# Reading a nanobody interface on a fimbrial usher

The target is a putative fimbrial usher from Klebsiella pneumoniae, possibly a single domain of it. The site lies mostly on strands, with neighbouring loops, and combines exposed backbone with hydrophobic and charged side chains.

Target sequence: MSNFWGAVHPTRGAIVRAEYKTAIGHRVLMTLTRPGGKPVPFGAMASLLKSEENASIVGDGGEVLLSGLPQKGTLQVKWGNGQGQETTCRADYIAHKSAGASGLWNATSVCQ

Starting nanobody (VHH): EVQLVESGGGLVQAGGSLRLSCVASGITSKRWAFAWYRQPPGNERDWVATILREAARYADSVKGRFTVSRDNAKNTLYLQMNSLEPEDTATYYCWDFSRTIWGQGTLVTVSS

Predicted starting complex, target first:
């Protein structure tokens, strides 16, 4: 029973769960656009479709940094429009490893 | 059942300060993301700031002058407005992203 972090067998419950959680969490710099090419509005909230736990606030140019994301998935994005109503869209993404930054992944997606 | 109530608006001279409050009722465990919007007379609502947990983003027009914060024990969202300009004149609304609800608004008038 000497196997812990880094060399553990998959059957060691707590250690296996911790490794699994670490392996599925990516830092993804997402660039989100709307149909027609305009960026998702600055200040919108982006999250995984079924979990706000990984939510972040959209910045300039539709860029948003999200942590703990799977390599591919679906985002839900929400903001208030000029008439005081909610606008939402969904974006499917596939993240790719950044060439220059350690641990950063990138994706570009259309939110519709 | 769930309500947002804004307060703290009023008449202030340019260069002055005001602090707006938004008191939220209902279930607090799902109140992670809020925003301030403002509606200048005769115009559509414009985004001012978003707060998500401990992180915040601001519209360029208010950055450095406005600060959004929250007091979870009181279920209250704040907007501290400094160095006010006549262009900041608007009805200010708070927004709950999780419940997609607005408050009634509080009027801020900045005189030159």

All structures and outcomes described here are computed predictions, and none has been measured. Residues are numbered sequentially along each chain, without an antibody numbering scheme. Each candidate makes one change to the best design so far, initially the starting nanobody, and is compared with that design.

## CDR3 and CDR2 against the strands

What happens with W95R, which puts arginine in place of a tryptophan in the binder's CDR3? The candidate ranks far lower. Tryptophan rests against target G80, Q85 and E86, while the arginine variant cannot be placed reliably on the target. Glycine leaves the backbone open to a broad, flat ring, and a possible charge pairing with target E86 seems a poor substitute for that fit.

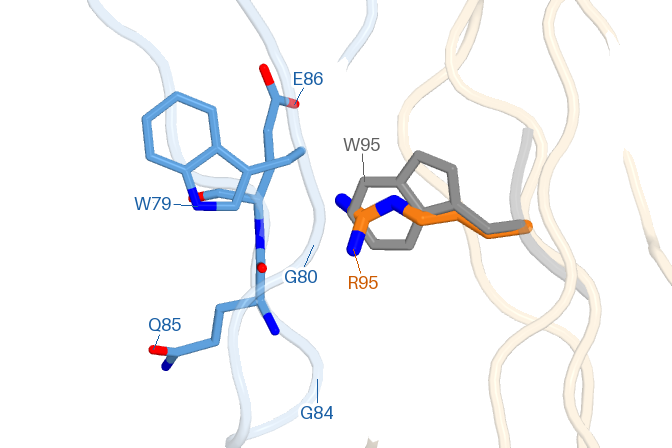
W95R is overlaid on the earlier pose near target W79, G80, G84, Q85 and E86, with the old side chain gray, the new one orange and target residues blue. Only one of the repeated predictions is pictured each time, with dashes for its possible hydrogen bonds; the text goes by what most predictions agree on, which may be fewer bonds.

How does T50V, in CDR2, fare? It is a far poorer predicted binder. Threonine donates or accepts a hydrogen bond at the backbone of target G43 and touches target I57; with valine, no dependable binding arrangement emerges. Valine has nearly the same shape but lacks the hydroxyl, which suggests that the hydrogen bond matters.

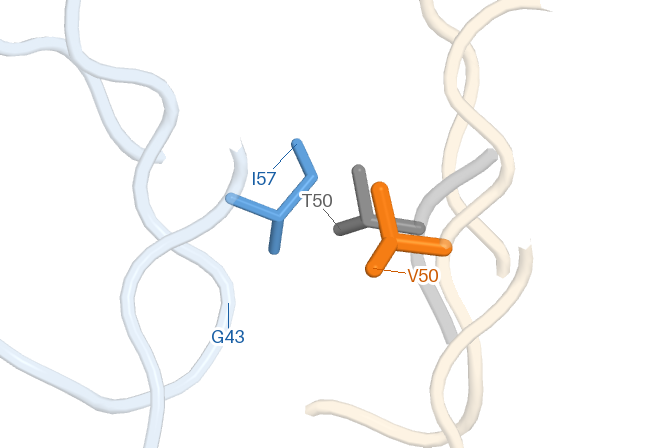
T50V is shown with target G43 and I57.

What does A55G do in the binder's CDR2? The modelled interaction gets much weaker. The alanine only grazes target I57, so its contacts do not explain why the variant's placement becomes uncertain. Glycine allows more backbone motion and may loosen the loop.

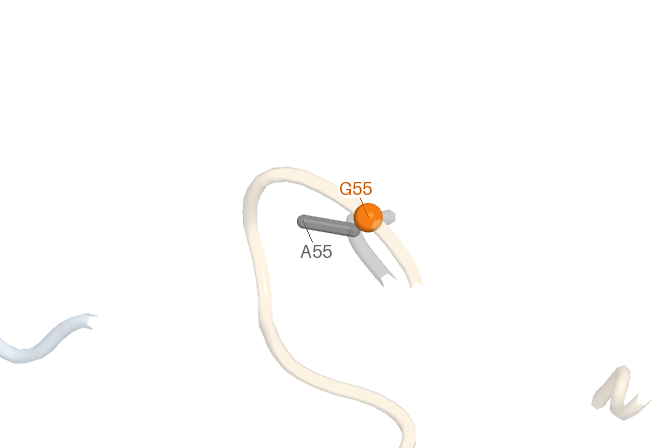
Binder A55G is laid onto the earlier pose, with no target residue near enough to draw.

Where does L52M, also in CDR2, rank? It ranks lower. Leucine sits against target A55, S56 and I57, and methionine keeps those neighbours while reaching target M45. However, binder R53 loses its hydrogen bonds to the backbone of target E52 and E53. The longer, more flexible chain may gain its extra contact at the expense of the loop's fit.

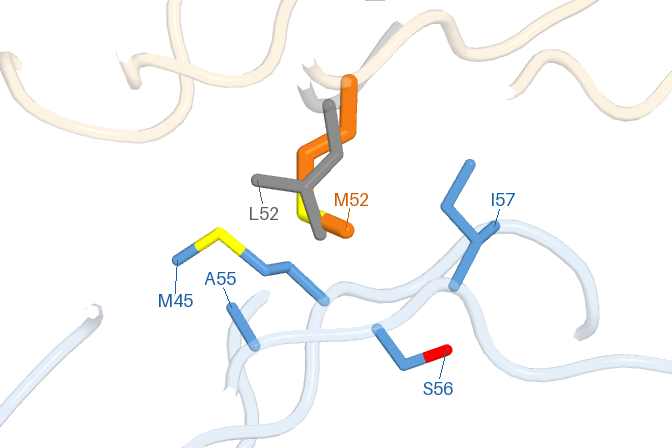
L52M appears beside target M45, A55, S56 and I57.

What follows from Y58I, further along CDR2? The candidate ranks about the same, and the change is not kept. Tyrosine and isoleucine both merely brush target F42, so the aromatic ring probably contributes little to this interface.

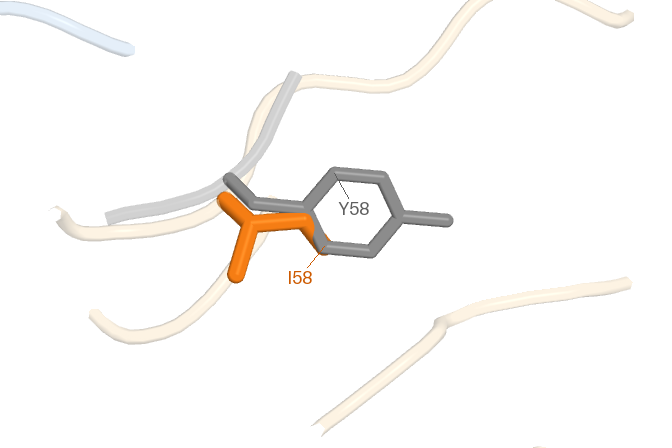
Y58I is shown with no target residue close enough to include.

How does lysine compare with tryptophan in the CDR3 change W95K? This candidate is a far poorer predicted binder. The ring that covers target G80, Q85 and E86 is gone, and no convincing complex is predicted. As with arginine, a flexible, positive chain apparently cannot stand in for the aromatic surface.

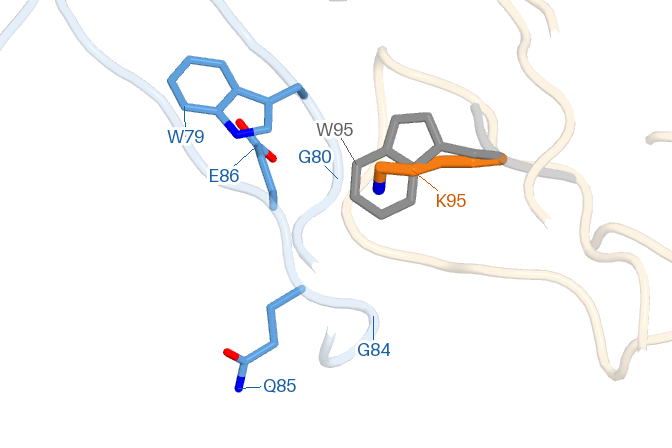
W95K is superimposed on the earlier pose beside target W79, G80, G84, Q85 and E86.

What is the effect of T100R, later in CDR3? The modelled interaction becomes far weaker. Threonine touches target E86 and hydrogen-bonds to it, whereas the arginine variant has no reliable position on the target. Arginine could in principle pair with that glutamate, but it may be too large for the space.

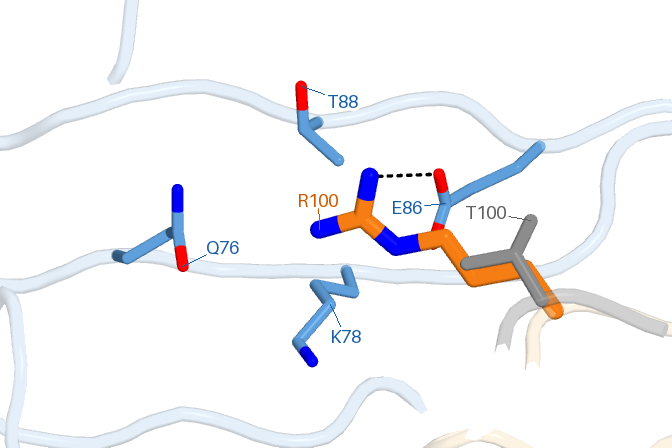
T100R is drawn with target Q76, K78, E86 and T88.

What comes of adding a hydroxyl to a CDR3 ring with F97Y? The ranking is essentially unchanged, and phenylalanine stays. Both rings lie against target M45 and K78. Tyrosine also touches target A44, hydrogen-bonds to the backbone of target G43, and bonds through its own backbone to target K78.

Elsewhere, binder W95 trades contact with target G80 for K78, binder R53 loses its bond to the backbone of target E52, and binder R57 leaves target G59. These gains and losses may roughly cancel.

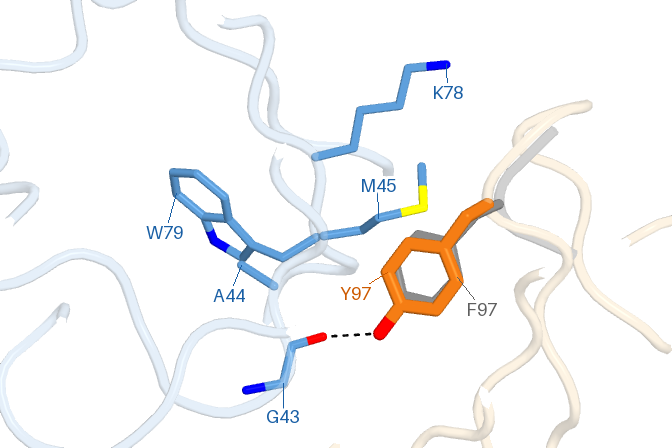
F97Y is shown among target G43, A44, M45, K78 and W79.

And what about F97S at the same position? It ranks far lower. Serine is small and polar, with little surface to replace the ring against target M45 and K78, and the complex is no longer predicted with confidence. Together with the tyrosine result, this suggests that the position needs its ring.

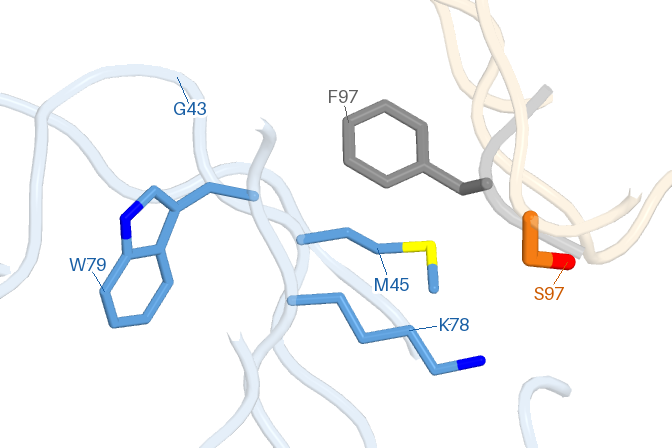
F97S is set on the earlier pose with target G43, M45, K78 and W79.

How does the binder respond to A56N in CDR2? Its modelled interaction gets much weaker. Alanine makes only glancing contact with target I57, and the asparagine variant finds no well-defined placement. A larger polar group might disturb the loop, but the contacts offer no clear explanation.

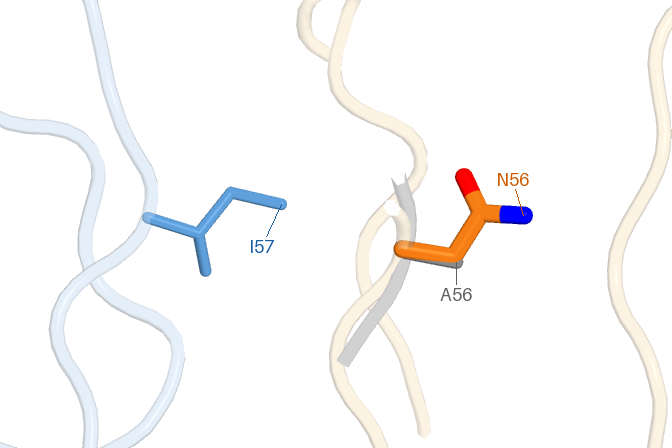
Binder A56N is overlaid on the earlier pose next to target I57.

## Around target E86, I57 and M45

What does an acidic side chain do in CDR3, with T100D? The candidate is a far better predicted binder and becomes the best design so far. Aspartate still touches target E86, but it gives up threonine's hydrogen bond and brings two negative charges close together. Meanwhile, binder W95 gains contact with target K78.

Like charges normally repel, so the direct contacts do not explain the gain. One possibility is that the short aspartate lets CDR3 settle more favorably near target K78. D100 is carried forward.

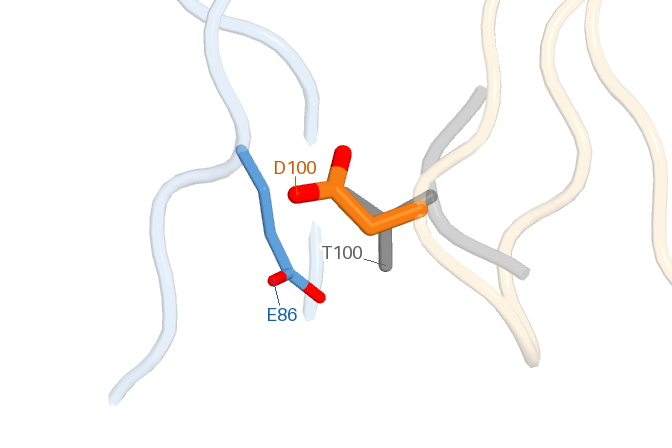
T100D is shown beside target E86.

With D100 in place, how does the CDR2 change L52M fare? It ranks lower here too. Methionine meets the same target residues as leucine, A55, S56 and I57, while binder R53 loses a hydrogen bond that it makes in this design to the backbone of target A55. In both backgrounds, methionine seems to unsettle its neighbour.

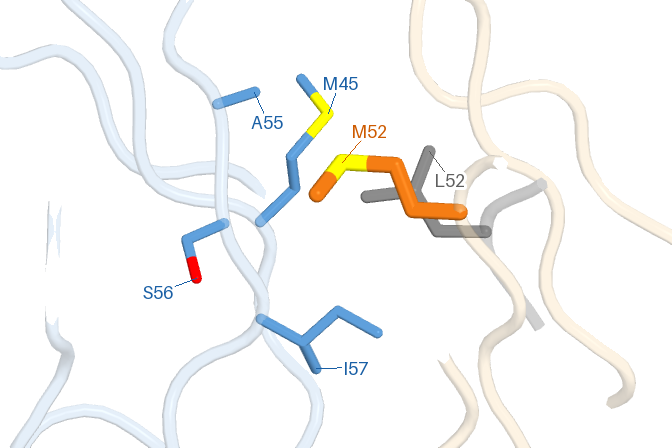
L52M is drawn with target M45, A55, S56 and I57.

What happens when D100H brings histidine into CDR3? The modelled interaction gets far weaker. Histidine removes the like-charge pairing with target E86, and it touches and hydrogen-bonds to both target K78 and E86. Yet binder W95 loses contact with target K78, W79 and G80. Bulk here may displace the tryptophan, costing more than the new bonds provide, a reading that also fits the arginine result.

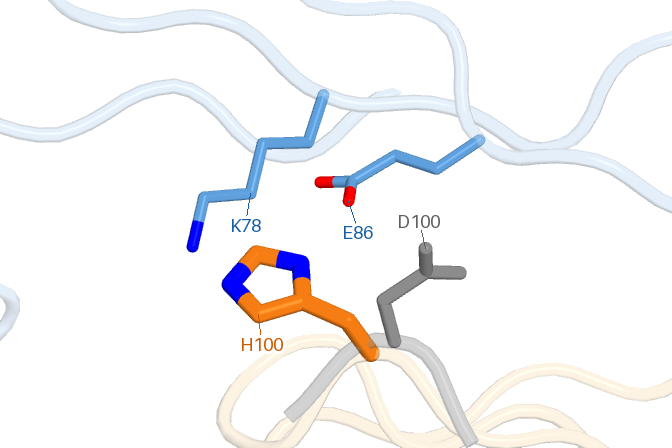
D100H appears with target K78 and E86.

Where does F97K, a lysine in CDR3, leave the design? It is a far poorer predicted binder. Phenylalanine lies against target M45 and K78, with its backbone hydrogen-bonded to the latter, while lysine yields no trustworthy pose. Loss of the ring is the likely cause, as with serine, and repulsion from target K78 may add to it.

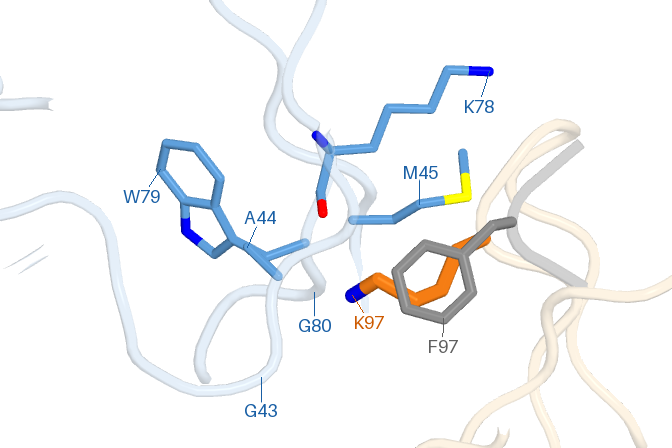
F97K is laid onto the earlier pose among target G43, A44, M45, K78, W79 and G80.

## The target's E52 loop and neighbouring strands

What does S98W, one position along CDR3, bring? The candidate ranks higher and becomes the best design so far, carrying W98 forward with D100. Serine's hydrogen bond to target E52 gives way to a ring resting on target M45 and E52. Binder R53 loses its bond to the backbone of target A55, and binder R57 loses contact with target V58. Covering the hydrophobic methionine plausibly outweighs these losses.

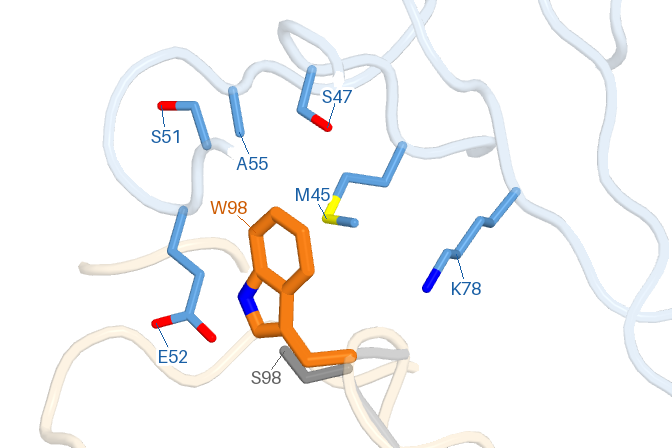
S98W is shown with target M45, S47, S51, E52, A55 and K78.

How does A33F, in CDR1, compare? It ranks far lower. Alanine scarcely reaches target M45, whereas phenylalanine presses against target M45, E52 and A55. The added contacts do not explain the drop, although the ring may crowd a patch already occupied by binder W98.

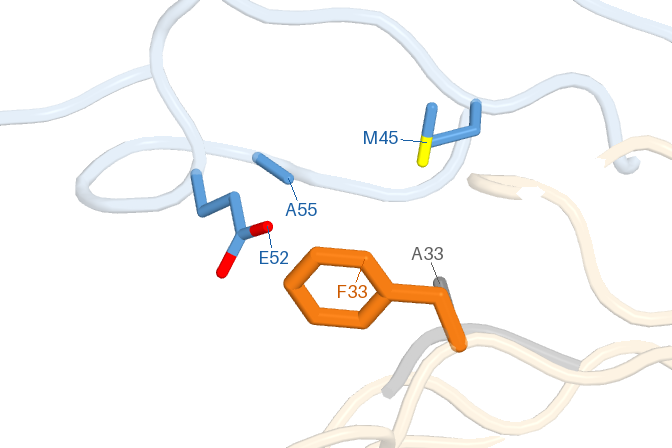
A33F is drawn beside target M45, E52 and A55.

What does T50V do in CDR2 now that D100 and W98 are present? The modelled interaction again gets far weaker. Valine keeps the contact with target I57 but cannot hydrogen-bond to the backbone of target G43. Binder R57 also loses its bond to the backbone of target I57 and its contact with G59, and binder F97 no longer rests on target K78. The hydroxyl appears to help align a wider stretch of the interface.

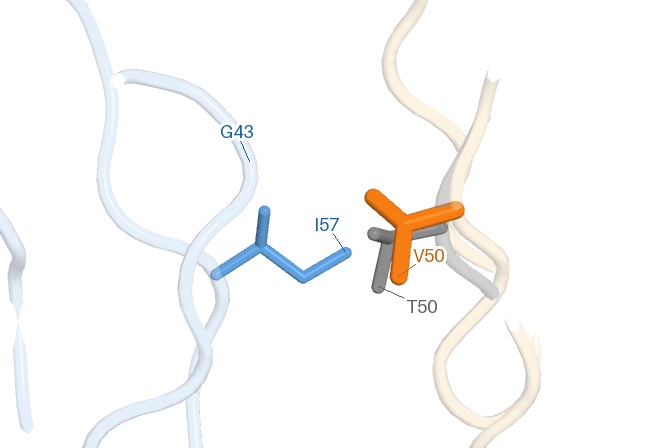
T50V appears next to target G43 and I57.

And how does the binder's CDR2 change A55G fare in this background? It is once more a far poorer predicted binder. Alanine and glycine both just skim target I57. Binder L52 gains contact with target M45, but binder R31 loses its contact and salt bridge with target E53. The effect is probably indirect, with a looser CDR2 altering how CDR1 meets the target.

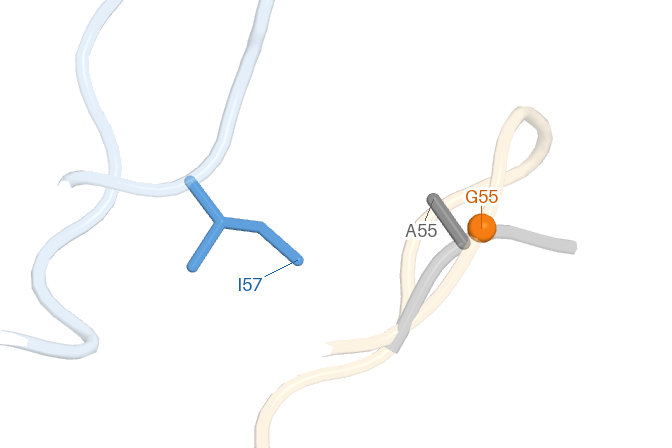
Binder A55G is shown with target I57.

## The whole interface

The best design overall combines T100D and S98W, and it ranks far higher than the starting nanobody.

Final sequence: EVQLVESGGGLVQAGGSLRLSCVASGITSKRWAFAWYRQPPGNERDWVATILREAARYADSVKGRFTVSRDNAKNTLYLQMNSLEPEDTATYYCWDFWRDIWGQGTLVTVSS

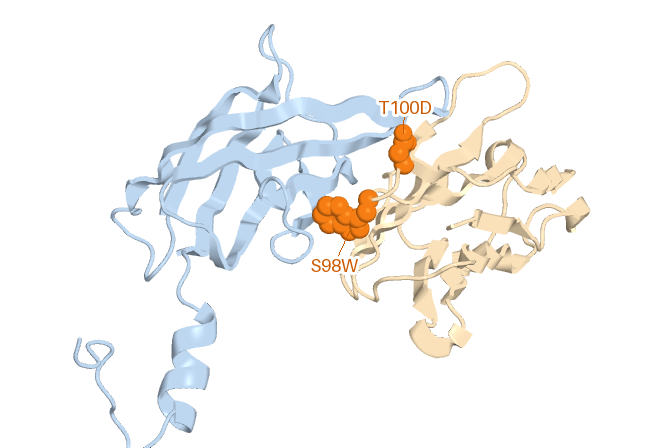
The final complex is shown with the target pale blue, the binder pale orange and the changed side chains, D100 and W98, as orange spheres.

The predictions favor an aromatic CDR3: W95 over target K78, W79, G80 and E86, phenylalanine or tyrosine at 97 against target M45 and K78, and W98 on target M45 and E52. At binder position 100 they prefer the short aspartate, despite nearby target E86.

In CDR2 they favor threonine at 50 for its bond to the backbone of target G43, leucine at 52 against target A55 to I57, and alanines at binder positions 55 and 56. Position 58 accepts tyrosine or isoleucine.

Other contacts come from binder residues that no candidate changes. R31 pairs with target E53, while W47 and R57 lie against target F42. Framework residues Y37, R45 and W102 hydrogen-bond to the backbone of target G80, G82 and G84, respectively.

The predictions disfavor positive side chains at binder position 95, serine or lysine at 97, arginine or histidine at 100, and phenylalanine at 33. In CDR2 they disfavor valine at 50, methionine at 52, glycine at 55 and asparagine at 56. They appear to favor added contact only where the aromatic core and the threonine's hydrogen bond stay in place.